The binder covers a surface of bacterial small ribosomal subunit protein bS18 where two helices meet their neighbouring loops, forming a largely nonpolar stretch bordered by charged side chains.

Target sequence: MAKKQRQKRRRDKRSGAGPTKRKPCPFCRDKIDTVDYRDAEGLRRFLSDKGKIRSSRVTGCCRRHQSQLARAIKRARELALLPYVIEK

Starting binder, a 123-residue nanobody: QVQLQESGGGLVQAGSSLRLACAATGSISKISAMGWYRQAPGKQRGMVAIITKKDIIDYADSVKGRFTISRDNAKNTVYLQMNSLKPEDTATYYCHARQQYYYSGRWQTYGYWGQGTQVTVSS

This is the structural model for those sequences.
């Protein structure tokens, strides 16, 4: 007897366990379409103590917003709104 | 601590000019940038103009060509010359200063705000 039906039930259990652990992107949660480089206070939380941009695993940002975040922080650094990285 | 004192707001007719000033006092040696933000009723506070201590300048698109930011280092004062004022420029204008320095293994970053000055542009 083929276990095709039981495989689908096990796949349903497995797929129900997988994607439900994703955390929402903070920008998507707040319905922010575009990351604003001019909001230095809001962006500072995405930098480490030495000024590195925190990874998307830490920030929870989706791919689109993480890319926007990196560009916004780079521009804000040019405007002296956020710090550059300190290596030592 | 940095204290910011704004002046120069008022009620004017469209097409008029105003000049805002913001004098900084206190621990000003570590100020990396100063600028102007504005907030109209029902809107979020948005950047108008920024000038860095290295004289890098940025403007909001809505004010380019009409507003000019400048600095007098001797007075530790930043100015915003606002020409060709429009009713949509009506807002409370806030002076902002960024202070950044590296200390004890981390960046110390602070933002300071003035109390705001009202600019009202009537038709």
């Amino acid at each position: 007897m083929a276990k095709k039906q039981r495989q689908k039930r096990r796949r349903d259990k497995r797929s129900g366990a997988g994607p439900t652990k994703r955390k929402p992107c903070p920008f998507c949660r707040d319905k922010i379409d575009t990351v604003d480089y001019r909001d230095a206070e809001g962006l500072r939380r995405f930098l480490s103590d030495k000024g590195k941009i925190r990874s998307s695993r830490v920030t929870g940002c989706c791919r689109r917003h993480q890319s926007q975040l990196a560009r916004a922080i780079k521009r804000a650094r040019e405007l002296a709104l956020l710090p550059y990285v300190i290596e030592k | 601590q940095v204290q910011l004192q704004e002046s120069g707001g008022g009620l004017v007719q469209a097409g008029s000019s105003l000049r805002l000033a913001c004098a900084a006092t206190g621990s000003i040696s570590k100020i990396s940038a100063m600028g102007w933000y504005r907030q109209a009723p029902g809107k979020q506070r948005g950047m108008v103009a920024i000038i860095t201590k290295k004289d890098i300048i940025d403007y909001a698109d809505s004010v380019k060509g009409r507003f000019t930011i400048s600095r007098d280092n001797a007075k530790n004062t930043v100015y915003l010359q606002m020409n060709s004022l429009k009713p949509e420029d009506t807002a409370t204008y806030y002076c902002h200063a960024r202070q950044q320095y590296y200390y004890s293994g981390r960046w110390q970053t602070y933002g300071y705000w003035g109390q705001g000055t009202q600019v009202t542009v009537s038709s």

All structures and outcomes here are computed, so the verdicts reflect predictions and not measured affinities. Numbering is sequential along each chain, without an antibody scheme.

Initially, the binder's CDR2 lies over target Tyr37, Arg75, Leu79 and Leu81, while CDR3 follows the target loop from Ala80 to Ile86 and reaches Asp49 and Lys50. Each variant is built on and compared with the current lead, at first the starting design.

D58R/Y102R is expected to reduce affinity sharply. In CDR2, Asp58 hydrogen-bonds to target Tyr37 and pairs with Arg75; in CDR3, Tyr102 rests on target Ile86. Arginine at 58 plausibly repels this basic patch, but the variant cannot be placed reliably, and neither change is isolated.

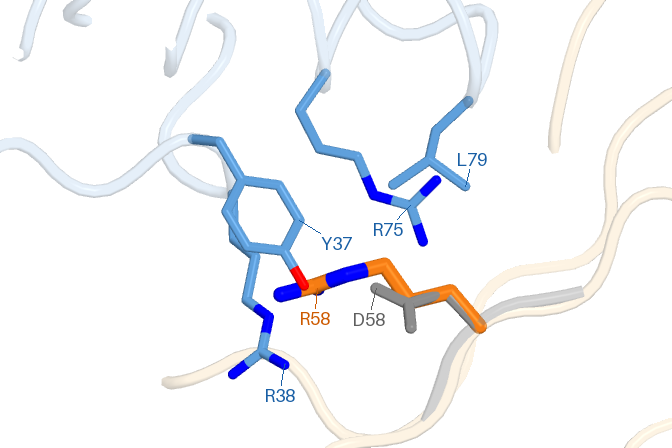
D58R overlaid on the earlier pose near target Tyr37, Arg38 and Arg75, with the old side chain gray, the new orange and target residues blue. The close-ups each come from a single predicted structure, whose polar contacts are dashed; only those that persist from model to model count as bonds in the text.

I56E/R106N comes out far behind in the prediction. Binder Ile56 in CDR2 grazes target Glu78 and Leu79, and Arg106 in CDR3 forms a salt bridge with target Asp49. No dependable binding geometry emerges, so repulsion between the new glutamate and target Glu78 is only a possible cause.

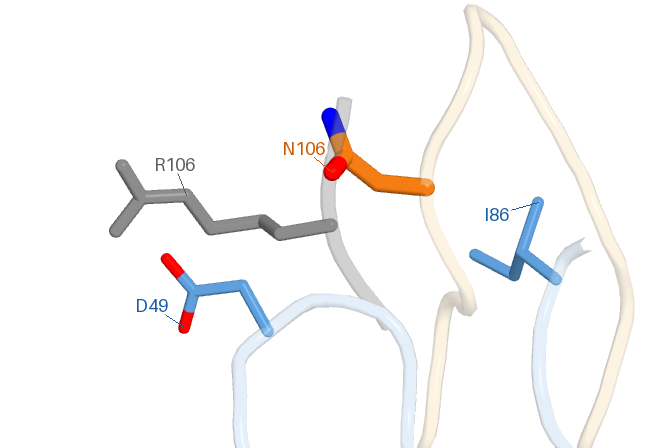
R106N with target Asp49 and Ile86.

Q100H/R106K, both in CDR3, is predicted to be beneficial and becomes the current lead. Like glutamine, His100 hydrogen-bonds to the backbone of target Ala80 and lies against Leu82 and Pro83. Lys106 still meets target Asp49, without the salt bridge. Binder Arg98 loses its bond to target Leu81, and binder Thr109 leaves target Pro83. These contacts do not explain the gain.

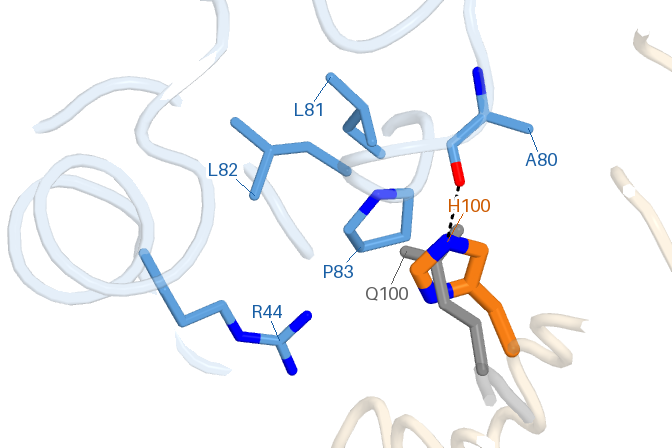
Q100H with target Arg44 and Ala80 through Pro83.

D58G/Y102R is a poorer predicted binder. Glycine gives up the hydrogen bond to target Tyr37 and most of the contact with Leu79, while Arg102 keeps target Ile86 but loses Lys50. New salt bridges elsewhere, to target Arg38 and Glu41, apparently fail to compensate.

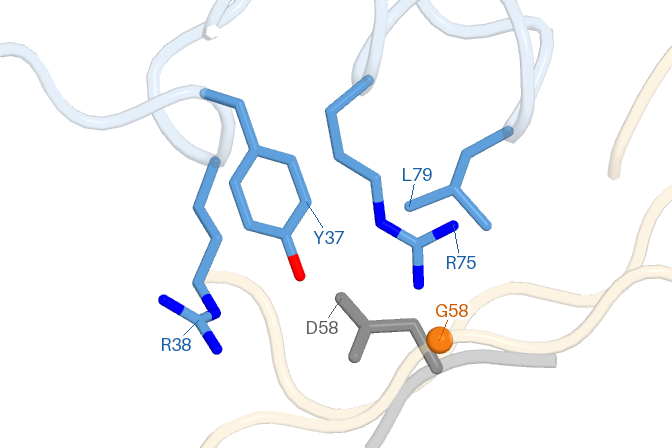
D58G with target Tyr37, Arg38, Arg75 and Leu79.

S32Y/H100F is predicted to be strongly deleterious. Position 32, in CDR1, only brushes target Ala80 with either side chain. Phe100 cannot form histidine's hydrogen bond and retains only target Pro83. Extra bulk at both sites may disturb the fit, though the blame cannot be divided from this pair.

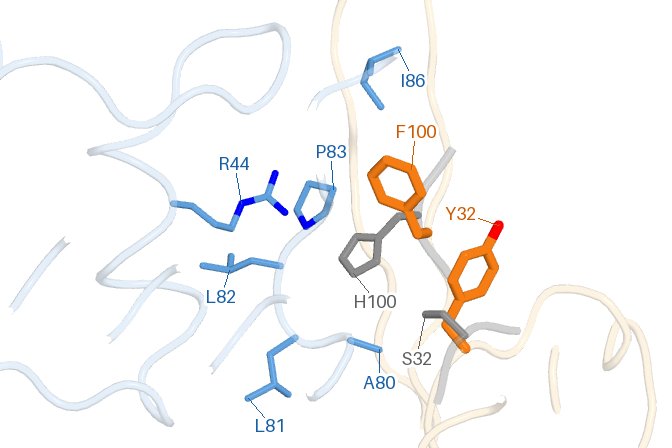
S32Y and H100F beside target Ala80 through Pro83.

H100Y/T109I is expected to reduce affinity. Tyr100 hydrogen-bonds to the target backbone at Ala80, Leu81 and Leu82, and Ile109 in CDR3 gains contact with target Pro83. However, binder Tyr102 loses its packing against target Lys50, and binder Trp107 its bond to that residue's backbone. Gains along one side of CDR3 may cost the other.

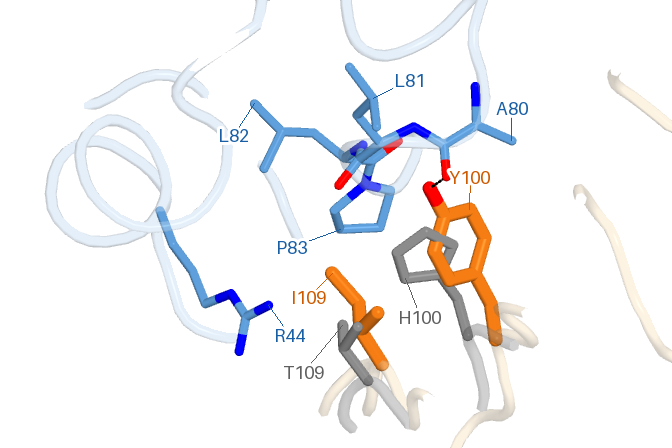
H100Y and T109I with target Arg44 and Ala80 through Pro83.

R98K/Y102Q, within CDR3, comes out behind in the prediction. Arg98 lies firmly on target Leu81, which lysine merely skims. Gln102 keeps target Ile86 but not Lys50, whose backbone bond to binder Trp107 also goes. The flat guanidinium group and aromatic ring may offer better packing surfaces than their replacements.

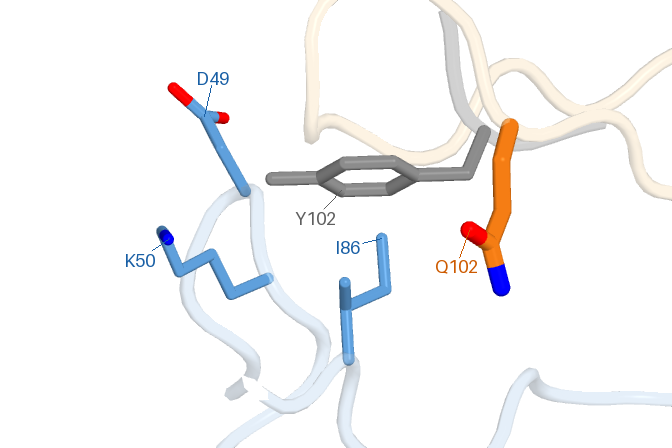
Y102Q with target Asp49, Lys50 and Ile86.

I56K/G105V gives a poorer predicted binder. Lys56 loosens the contact isoleucine makes with target Glu78, and Val105 in CDR3 adds only a glancing touch on target Ile86. Binder Trp107 trades its bonds to target Lys50 and Tyr84 for contacts with Arg44, Leu47 and Ser48, perhaps because replacing flexible glycine reshapes the loop.

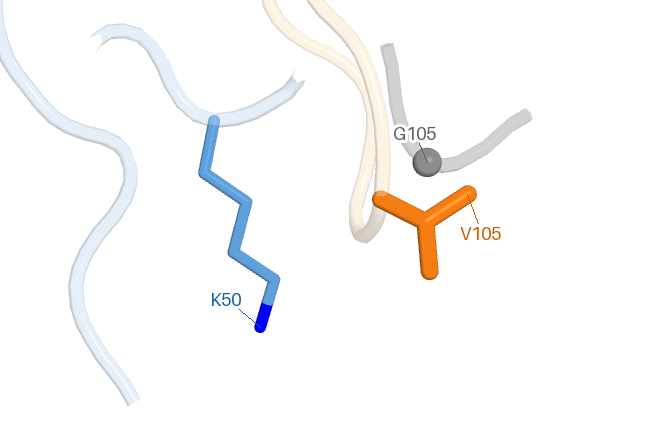
G105V beside target Lys50.

I57T/H100F is predicted to be neutral, and the current lead stays. Position 57 in CDR2 remains at the fringe of target Arg75 and Leu79. Phe100 loses the hydrogen bond but here spreads across target Ala80 through Pro83, which may compensate. This suggests that Tyr32 contributed to the earlier S32Y/H100F drop.

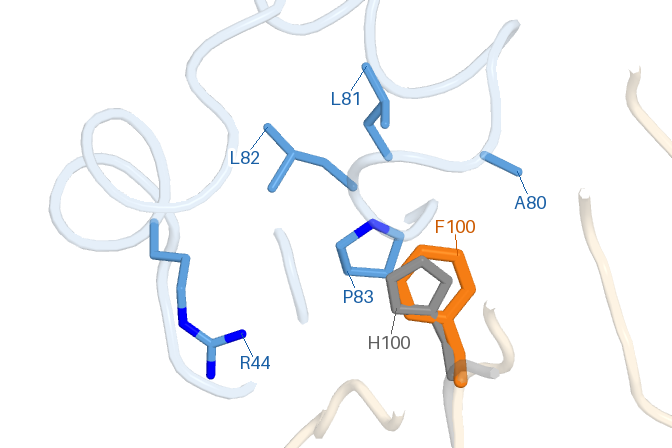
H100F with target Arg44 and Ala80 through Pro83.

H100I/W107E is expected to reduce affinity greatly. In the current lead, Trp107 of CDR3 nestles among target Lys50, Pro83, Tyr84 and Ile86 and hydrogen-bonds to the target backbone. Glutamate would swap that broad ring for a negative charge near target Asp49, while Ile100 has no polar side chain. Either could matter, and the model finds no trustworthy placement.

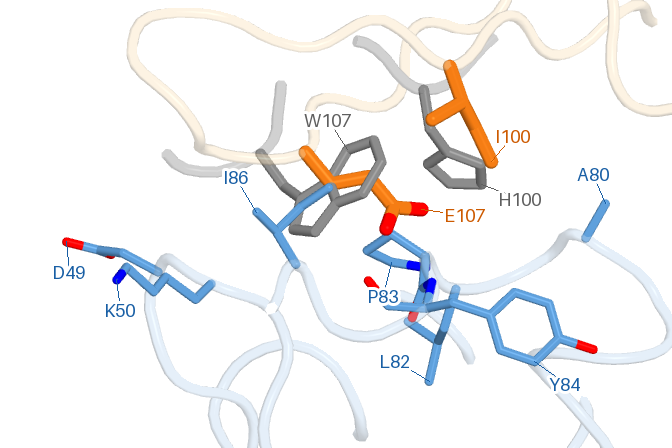
H100I and W107E overlaid on the earlier pose, with target Asp49, Lys50, Pro83 and Tyr84.

I50W/Y110D comes out ahead in the prediction, and both changes carry forward. In CDR2, Ile50 scarcely reaches target Leu79 and Leu81, whereas tryptophan covers both and hydrogen-bonds to the Leu79 backbone. Binder Met47 now meets target Leu81 too, and binder Arg98 bonds to its backbone and pairs with target Glu41. Position 110 in CDR3 has no lasting contact either way, so better filling of the leucine patch is the likelier cause, though it is not isolated.

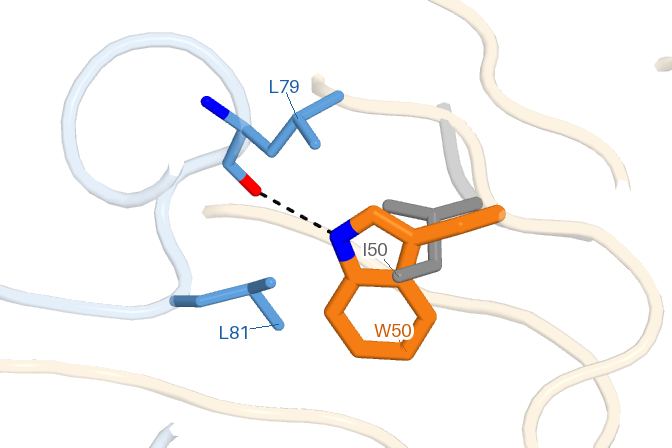
I50W with target Leu79 and Leu81.

S32D/Q108R is expected to enhance affinity and becomes the current lead. Asp32, like serine, just grazes target Ala80, and Arg108 in CDR3 gains only a faint contact with target Arg44. Such marginal contacts leave the improvement unexplained.

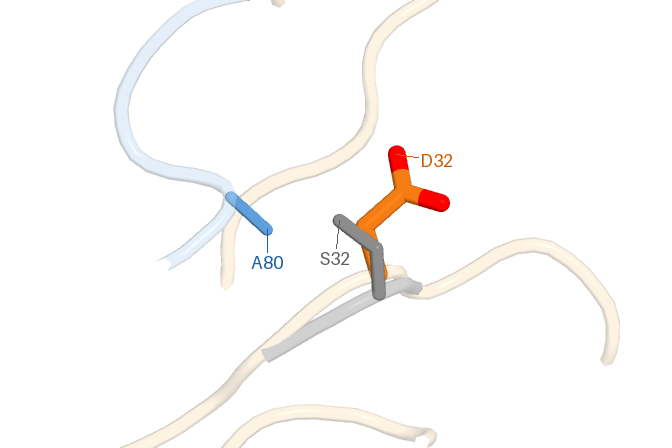
S32D beside target Ala80.

R98G/R108I is a far poorer predicted binder. Glycine removes the side chain that pairs with target Glu41 and both packs against and hydrogen-bonds to Leu81. Binder Arg108 has little contact to lose, so position 98 is the stronger suspect, although the variant yields no reliable complex to inspect.

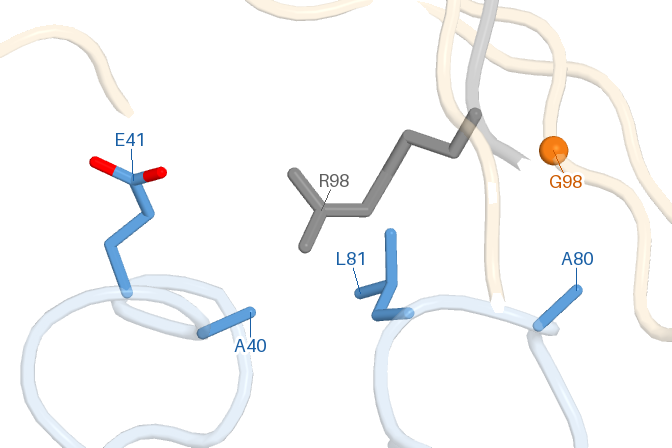
R98G with target Ala40, Glu41, Ala80 and Leu81.

T52P/I56V, both in CDR2, falls far behind in the prediction. Thr52 sits against target Leu79, with Ile56 lightly touching the same helix. Proline restricts the backbone and lacks an amide hydrogen, so it may distort CDR2, but how this variant would sit is uncertain.

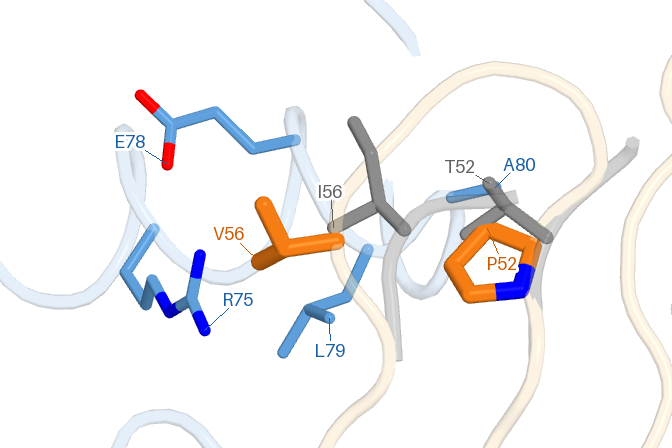
T52P and I56V overlaid on the earlier pose, with target Arg75, Glu78 and Leu79.

G105M/R108E is predicted to be highly deleterious. Gly105 lies lightly against target Asp49, whereas methionine brushes target Ile86 through Lys88; Glu108 makes no stable contact. The binder shifts, and its His100 loses target Ala80, Leu82 and Pro83. Either the added bulk or the charge reversal could drive that movement.

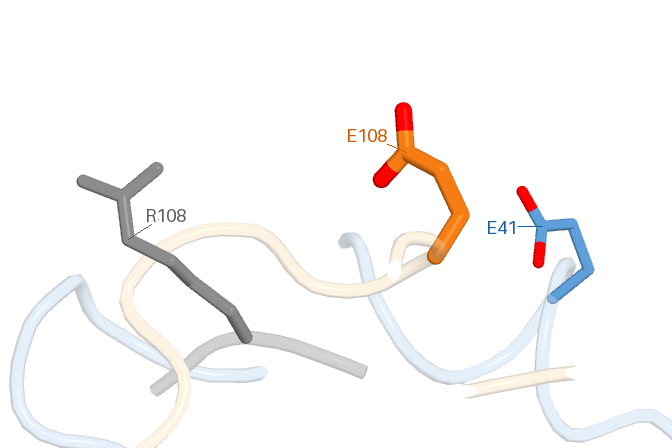
R108E with target Glu41, the earlier binder overlaid on the new pose.

Y102F/K106R comes out level in the prediction and is not kept. Phe102 preserves the packing against target Lys50 and Ile86, suggesting that the ring matters more than the hydroxyl. Arg106 rests on target Asp49 as lysine does, with the same charge.

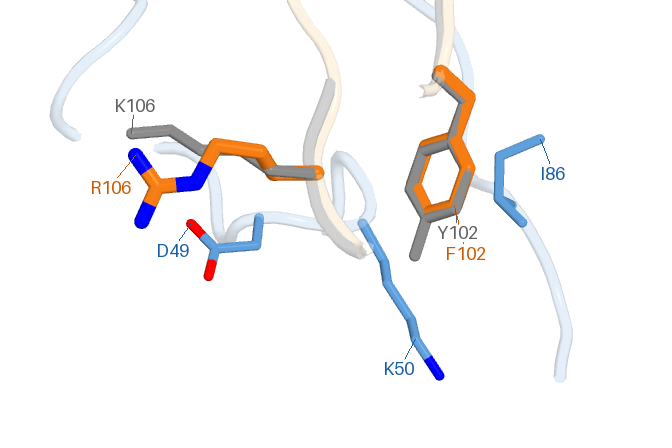
Y102F and K106R with target Asp49, Lys50 and Ile86.

H100F/K106P is expected to reduce affinity. Phe100 again exchanges its hydrogen bond for wider packing, and Pro106 still touches target Asp49 but has no complementary charge. Binder Tyr102 and Trp107 both stop packing against target Lys50. Since H100F is tolerated alongside I57T, proline is the more probable cause.

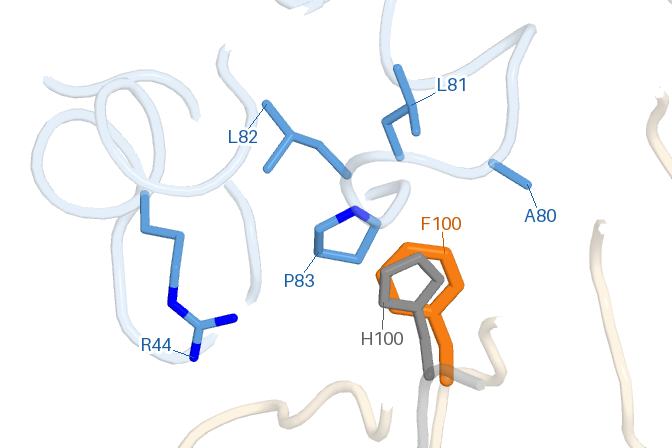
H100F beside target Ala80, Leu81, Leu82 and Pro83.

The best design overall combines Q100H/R106K, I50W/Y110D and S32D/Q108R. It is a far better predicted binder than the start, with a confidently modelled interface.

Final sequence: QVQLQESGGGLVQAGSSLRLACAATGSISKIDAMGWYRQAPGKQRGMVAWITKKDIIDYADSVKGRFTISRDNAKNTVYLQMNSLKPEDTATYYCHARQHYYYSGKWRTDGYWGQGTQVTVSS

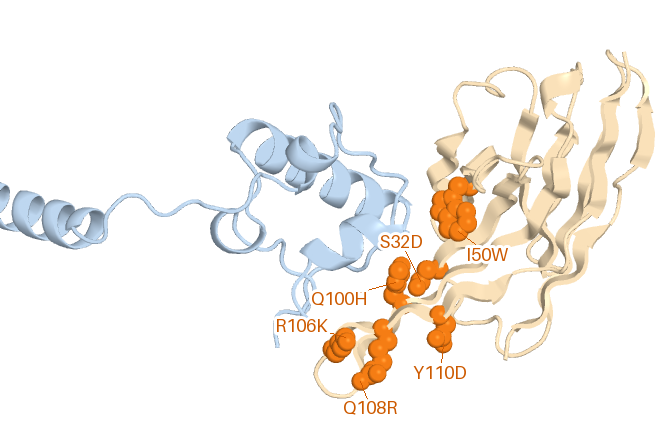
The final complex, with the target pale blue, the binder pale orange and side chains that differ from the start as orange spheres.

The predictions favor a binder that covers the target's nonpolar stretch from Leu79 to Pro83 while hydrogen-bonding to its exposed backbone. Binder Trp50, Arg98 and His100 each do both, supported by packing from Met47 and Thr52, and Arg98 also pairs with target Glu41. On one flank, the predictions favor aspartate at binder position 58, facing target Tyr37 and Arg38. On the other, they favor Trp107 and an aromatic ring at 102 against target Lys50 and Ile86, with lysine or arginine at 106 beside target Asp49. Binder Asp32, Arg108 and Asp110 accompany gains but have no clear interface role.

The changes to avoid, all inferred from paired substitutions, are stripping the binder's side chains at 58 or 98, reversing charge at 58 or 108, replacing Trp107 with an acid, and putting proline at 52 or 106. The predictions also favor keeping Ile56, Gly105 and a small residue at 32. Extra contacts tend not to pay when they come with a looser hold of CDR3 on target Lys50.